# Shaping a minibinder against a bacterial FHA domain

How can a small helical protein grip a surface that is partly oily and partly charged? This site, on a bacterial FHA domain-containing protein, mixes aromatic and aliphatic side chains with lysines, arginines and hydroxyl groups. A binder has to cover nonpolar surface without stranding polar groups away from water.

The target sequence: MAKLIFDYPFMEKEYILDKDEIYIGRLATNDLSIPDYKIFKKLPVTTQKELLNLLTKVSRRHAKITFKNGKYYIQDIGTKGVGSKYGTYVNEIKLEVKKEYPLSPGDRIRFGSVECIFED

The starting binder, 64 residues long: MSPAQIMIEYRRGRLRFRAPDASPETRRYIRRLIRLARRLENDPVRGERAARIVAAEILERLPD

Folding the sequences together gives this model.
Amino acid sequence: MAKLIFDYPFMEKEYILDKDEIYIGRLATNDLSIPDYKIFKKLPVTTQKELLNLLTKVSRRHAKITFKNGKYYIQDIGTKGVGSKYGTYVNEIKLEVKKEYPLSPGDRIRFGSVECIFED
Amino acid sequence: MSPAQIMIEYRRGRLRFRAPDASPETRRYIRRLIRLARRLENDPVRGERAARIVAAEILERLPD
């Protein structure tokens, strides 16, 4: 089963891609919020403060992952639909806004300053 | 590069933050949340927990 692997104190280790569309961003109404607010709320306020510079570079509606025709795709969207402020990257290549990029196992995805690995 | 600085401070029983790039609406909302957390500061268990929740609410709503 396809998943995203995170290594941060504010995320679950694994996020299972269990829907055909997964919206990703800082808003809690995303399918995948960055941070995971259940975890973030349990961190000491001093730790929360240290993380703000990193987390504020994730847009409120940053990107989405779609599953179609047996493949996973990622696209940068941004809160206003004109691209995330700090970009979405795959293997350090910046994605063009709203253009789908096919994901392969082992791809490193970065939402502003927060990274994960796509595994399938 | 001059990234927006967002600072959350908890000292002397007060939660403070600075978000210079936030909209006036967002700043008003955040100030209301800080006032709520301050009312709970005299409860040592509820005060710290309230501050963590307020920080999360602020983070979620800060502009990009």
């Amino acid at each position: 089963m396809a998943k995203l692997i995170f290594d941060y104190p504010f995320m679950e280790k694994e996020y299972i891609l269990d829907k055909d569309e997964i919206y990703i961003g800082r808003l809690a109404t995303n399918d995948l919020s960055i941070p995971d607010y259940k975890i973030f709320k349990k961190l000491p306020v001093t730790t929360q403060k240290e993380l703000l510079n990193l987390l504020t570079k994730v847009s409120r509606r940053h990107a989405k992952i779609t599953f179609k025709n047996g493949k996973y795709y990622i696209q940068d969207i941004g809160t206003k639909g004109v691209g995330s402020k700090y970009g979405t990257y795959v293997n350090e290549i910046k994605l063009e806004v709203k253009k789908e990029y096919p994901l392969s196992p082992g791809d490193r995805i970065r939402f502003g300053s927060v990274e994960c690995i796509f595994e399938d | 590069m001059s990234p927006a600085q967002i600072m959350i401070e908890y000292r002397r029983g007060r939660l403070r933050f600075r978000a210079p790039d936030a909209s006036p609406e967002t700043r008003r909302y955040i100030r209301r949340l800080i006032r709520l957390a301050r009312r709970l500061e005299n409860d040592p268990v509820r005060g710290e927990r309230a501050a963590r929740i307020v920080a999360a609410e602020i983070l979620e709503r800060l502009p990009d």

All structures and binding outcomes here are computed by a model, not measured. Each step mutates the binder and is compared with the baseline, the best design so far.

## 1. L59→A

What happens if this helix 3 leucine shrinks to alanine? Predicted affinity decreases, and the model cannot place the binder reliably. L59 rests against target R26, P35, F40 and L55, a largely nonpolar pocket that a methyl group probably cannot fill. The baseline stays.

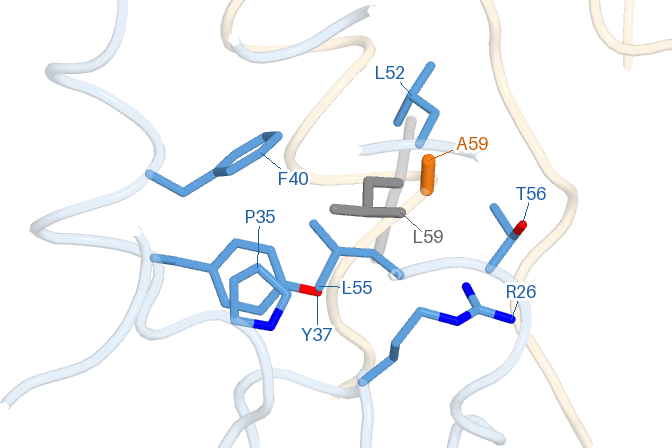
L59→A overlaid on the earlier pose near target P35, F40 and L55, with the old side chain gray, the new one orange and target residues blue. Throughout, dashed lines are the polar contacts of just the one model drawn; some don't hold up in repeat predictions, and the text doesn't count them.

## 2. A56→L

And if a nearby alanine grows to leucine? The result is a predicted gain, and L56 joins the baseline. Both side chains touch target Y37, F40 and K41, but leucine plausibly covers the rings and the lysine's hydrocarbon stem more fully. The pose also shifts: binder I8 and Y10 reach target T56 and K49, while binder R52 loses its packing against target K41.

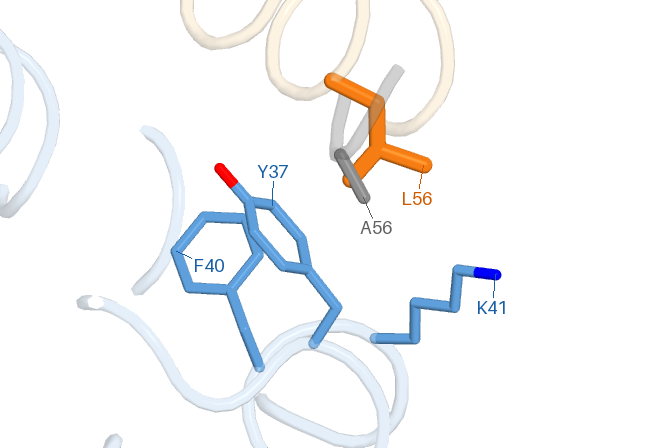
A56→L beside target Y37, F40 and K41.

## 3. I6→A + L15→M + P63→M

How do two helix 1 mutations and one in the tail fare together? They bring a large predicted loss, with no dependable pose, and are dropped. In the baseline, I6 grazes target K85, L15 leans on target L52, and the P63 backbone hydrogen-bonds to target R26. Lost packing or a floppier tail could be responsible, but the effects cannot be separated.

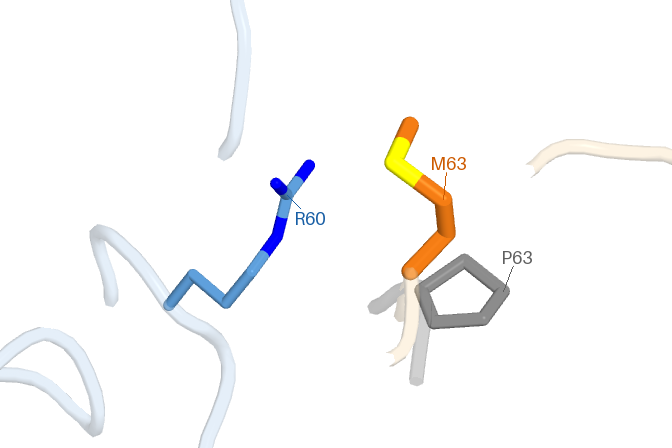
P63→M near target R60.

## 4. P20→R

Does it matter if a loop proline becomes arginine? The mutation is predicted to be deleterious, so P20 stays. Neither residue holds a steady target contact, yet binder A4 loses its backbone bond to target K85, and binder I8 leaves target T56. The effect seems indirect.

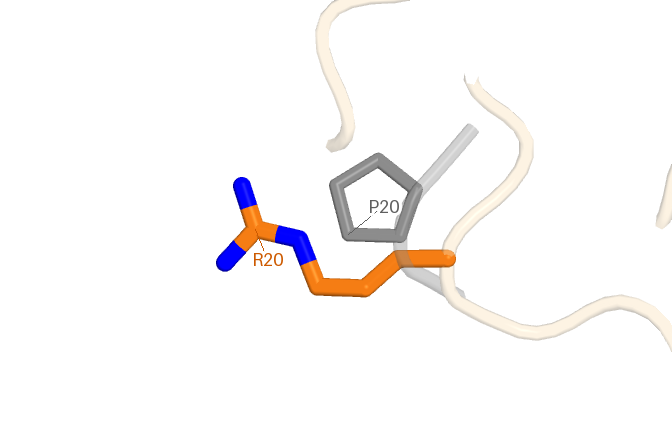
P20→R, with no target residue close enough to draw.

## 5. F17→H

Can histidine stand in for a loop phenylalanine? This variant is expected to be a much weaker binder and is discarded. F17 has no lasting contact with the target, yet H17 leaves the pose uncertain. Perhaps the nonpolar ring supports the binder's own fold.

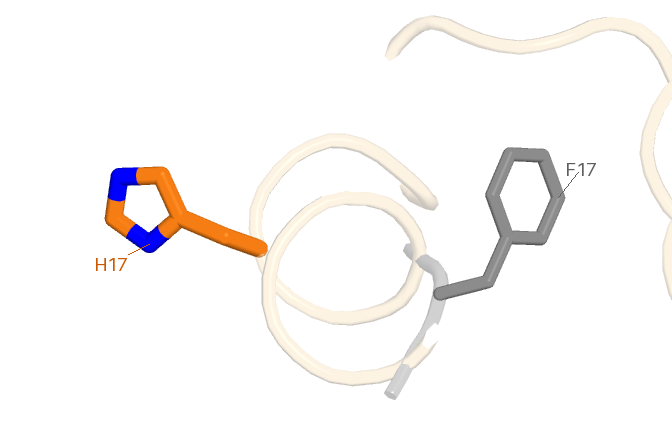
F17→H overlaid on the earlier pose, with no target residue in range.

## 6. R14→L

What about exchanging a helix 1 arginine for leucine? Predicted affinity falls sharply, and R14 is retained. The variant has no reliable pose. Since R14 makes no steady target contact in this baseline, the contacts do not explain the loss.

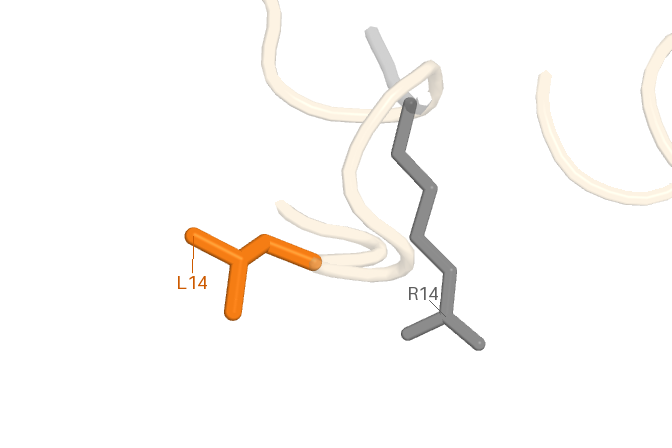
R14→L overlaid on the earlier pose, with no target residue nearby.

## 7. P3→A + R11→L + R38→E

What follows from replacing a proline and two arginines? The trio is predicted to be beneficial and becomes the baseline. Unlike P3, A3 touches target V45, while positions 11 and 38, in helices 1 and 2, remain without steady contacts. The pose moves, bringing binder I6 and M7 onto target K49 and taking binder I8 off target L52 and T56. Reduced positive charge may suit this lysine-rich site, though no single mutation can be credited.

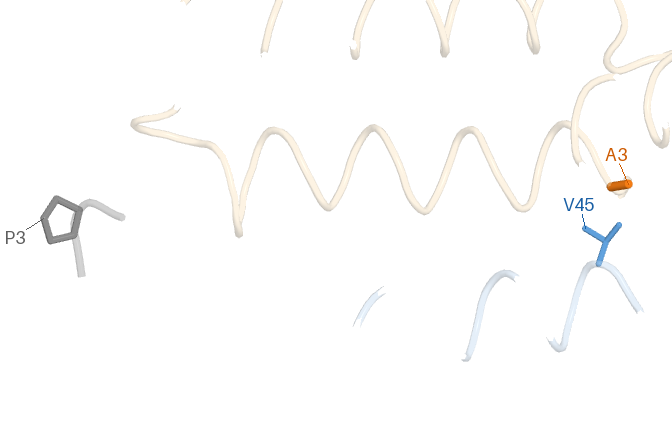
P3→A beside target V45, with the old binder overlaid on the new pose.

## 8. L36→F

Would an aromatic ring in helix 2 change anything? Predicted affinity increases, and F36 is carried forward. Neither side chain steadily touches the target, although binder D64 now meets target Y86. Altered packing within the binder is a possible, unproven cause.

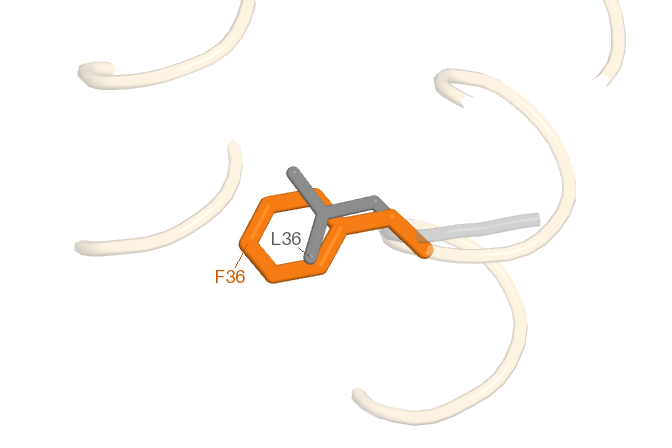
L36→F, with no target residue close enough to show.

## 9. L59→I + R61→Y + D64→W

How does the binder take a leucine isomer and two aromatics near its C-terminus? The variant is far inferior by the score and is set aside. I59 keeps most of the pocket but loses target L55. Y61 only brushes target R60, where R61 made a backbone hydrogen bond. W64 gives up the aspartate's bond to target S59 and settles against target T56 and K85. Both pocket fit and the missing acid may contribute.

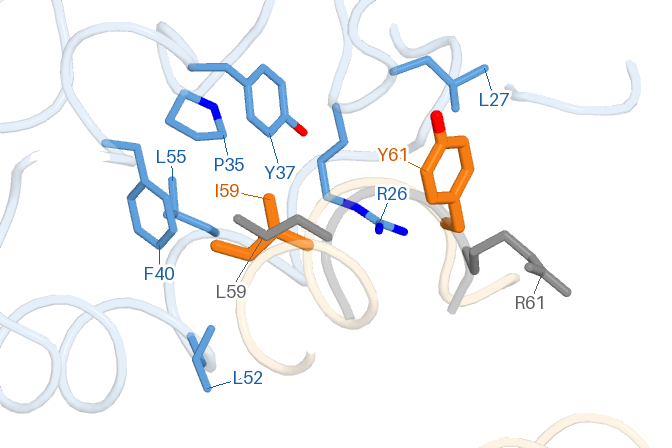
L59→I + R61→Y, with target R26, P35, F40 and L55 among the residues drawn.

## 10. A3→K

Is there room for lysine near the start of helix 1? The mutation is predicted to be neutral, so A3 remains. Both residues pack against target V45, suggesting that lysine's stem can supply the contact while its charge stays in water.

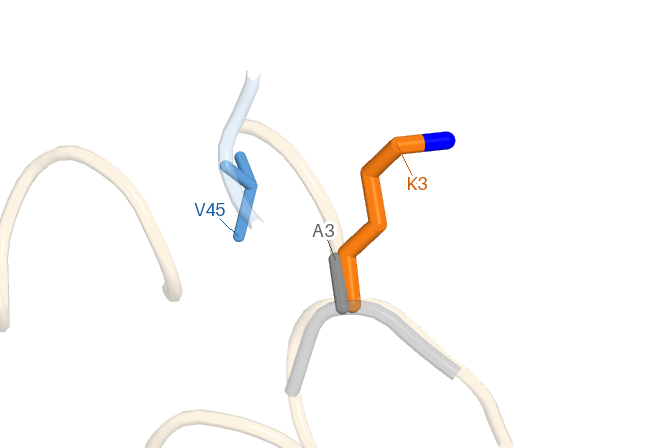
A3→K beside target V45.

## 11. A37→L

Does extra bulk at this helix 2 position count? Predicted affinity is essentially unchanged, and the baseline stands. Neither residue engages the target. Binder M7 and A51 lose contacts with target Q48 and V45, apparently at little cost.

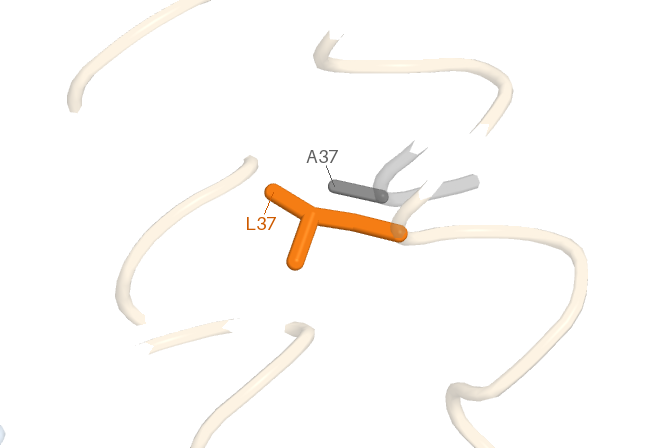
A37→L, with no target residue within drawing range.

## 12. I6→Y + Y10→K + E60→Y + D64→V

What if two tyrosines arrive, one leaves, and two acids go? A large predicted loss follows, and none of the mutations is kept. Y6 still meets target K49, and Y60 packs against target L27 and Y37, which E60 only skims. However, K10 trades the ring's packing on target K49 and L52 for a hydrogen bond to target N53, and V64 loses the bond to target S59. The added positive charge may also hurt, as binder R18 now lies near target K85.

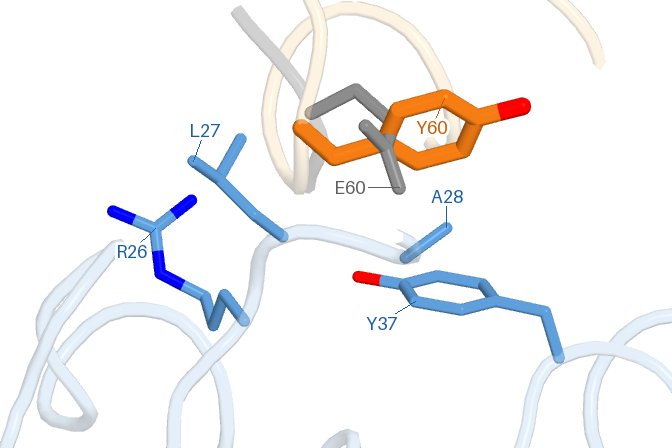
E60→Y near target R26, L27, A28 and Y37.

## 13. P20→R + Y29→F + V45→E + I58→L

How does R20 fare alongside mutations in helices 2 and 3? The combination is expected to be a stronger binder, and all of it enters the baseline. Binder positions 20, 29 and 45 have no steady target contacts before or after. L58 rests on target T56, whereas I58 touched target L52 and bonded to target R26 through its backbone. Binder Y10 gains a hydrogen bond to target N53, and binder R14 replaces R18 in bonding to target T56. Because P20→R alone was a predicted loss in step 4, its companions may outweigh it, or its effect may depend on context.

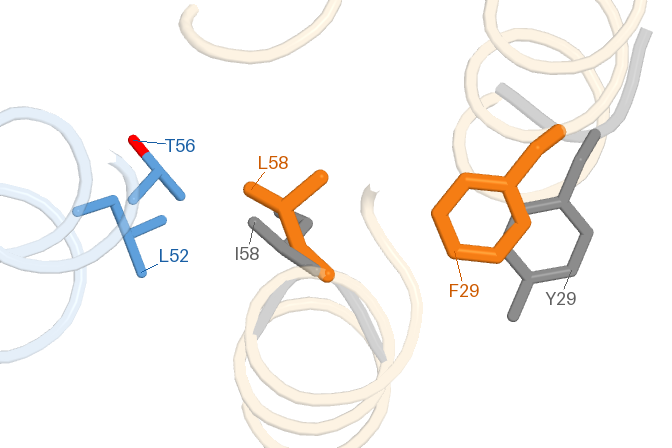
I58→L + Y29→F, with target L52 and T56 drawn.

## 14. A51→M + R52→S + D64→N

Can neutral residues replace two charges while a helix 3 alanine grows? Predicted affinity drops steeply, so the baseline holds. M51 packs more closely on target V45. S52 bonds to target Q48 but loses arginine's hydrogen bonds to the backbone of target K41 and L43. N64 makes hydrogen bonds but cannot form the salt bridges that D64 has with target R26 and R60 in this baseline. Arginine's reach and aspartate's charge are both plausible explanations.

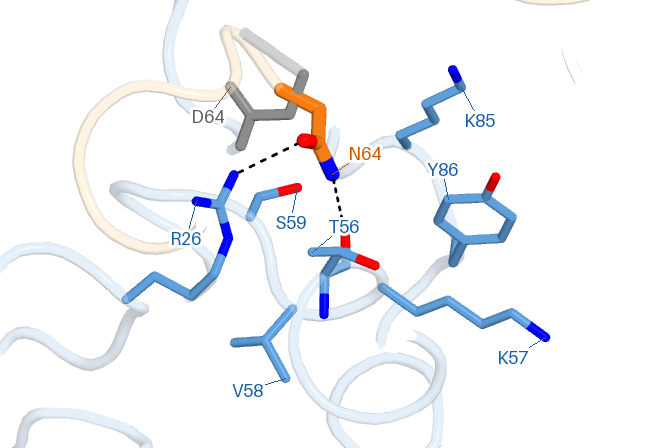
D64→N among target R26, T56, S59 and K85.

## 15. E48→F + R52→K + L59→M + L62→M

What do three fairly conservative swaps and a new phenylalanine do? They are predicted to be strongly deleterious and are rejected. F48 only grazes target V45, where E48 packed, and M62 loses the leucine's contact with target T56, as does binder L58. Yet K52 keeps the bonds to the target backbone, and M59 touches the same pocket residues as L59. The contacts hardly explain so large a change, though flexible methionines may cost more to hold in place.

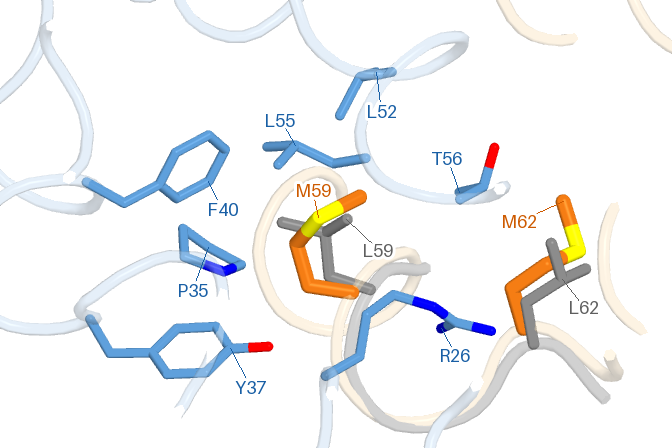
L59→M + L62→M near target R26, P35, F40, L55 and T56.

## 16. A51→M + R52→H + L56→D + D64→Y

What happens with an acid at position 56 and rings at 52 and 64? The variant is expected to bind far more weakly, has no trustworthy pose, and is not adopted. D56 would put a charge where leucine covers target Y37 and F40. H52 is shorter than the arginine that reaches the target backbone, and Y64 lacks the charge for salt bridges. Any of these could contribute, as could M51.

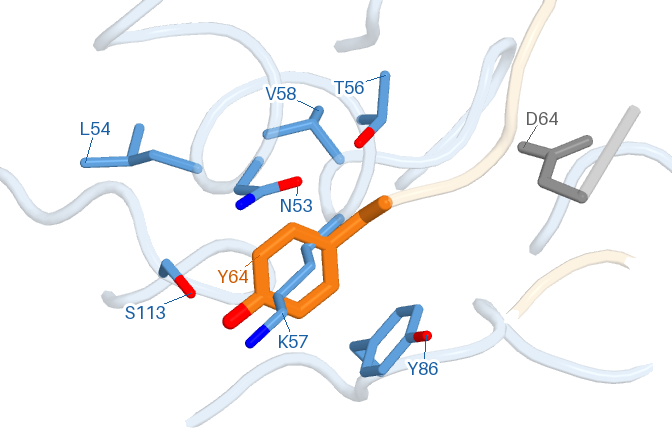
D64→Y overlaid on the earlier pose near target T56, K57, V58 and Y86.

## What this target asks of a binder

The best design comes from step 13 and includes the mutations from steps 2, 7 and 8. It is far superior to the start by the score, and its interface is predicted with confidence.

Its sequence: MSAAQIMIEYLRGRLRFRARDASPETRRFIRRLIRFAERLENDPERGERAARIVALELLERLPD

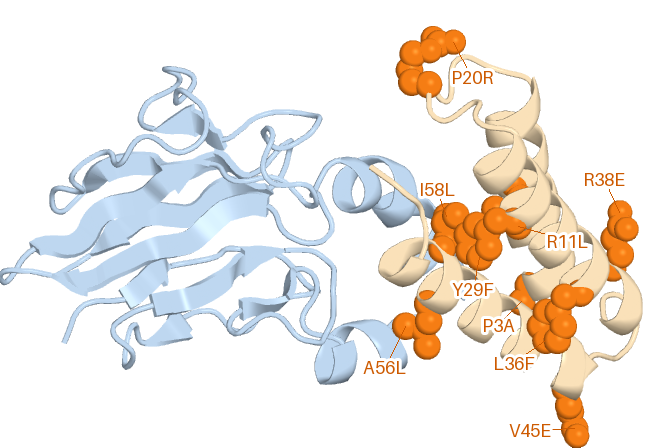
The final complex, with the target pale blue, the binder pale orange and side chains that differ from the start as orange spheres.

The predictions favor a nonpolar center on helix 3: binder L56 against target Y37, F40 and K41, and binder L59 in the pocket of target P35, Y37, F40, L52 and L55. Single mutations support leucine over alanine at both positions. Alongside, binder I6, M7 and Y10 cover target K49 and, between them, L52, while binder L58 and L62 rest on target T56.

Around that center, the favored design places polar partners. Binder R52 reaches the backbone of target K41 and L43, binder Y10 and R14 bond to target N53 and T56, and binder D64 pairs with target R26 and R60. The case for Y10, R52 and D64 is less direct, since they change only alongside other residues.

The predictions argue against shrinking L59 and, more tentatively, against charging position 56 or removing the acid at 64. They also discourage treating residues outside the interface as free to change: leucine at binder position 37 is tolerated, but histidine at 17 is not, and phenylalanine is preferred to leucine at 36.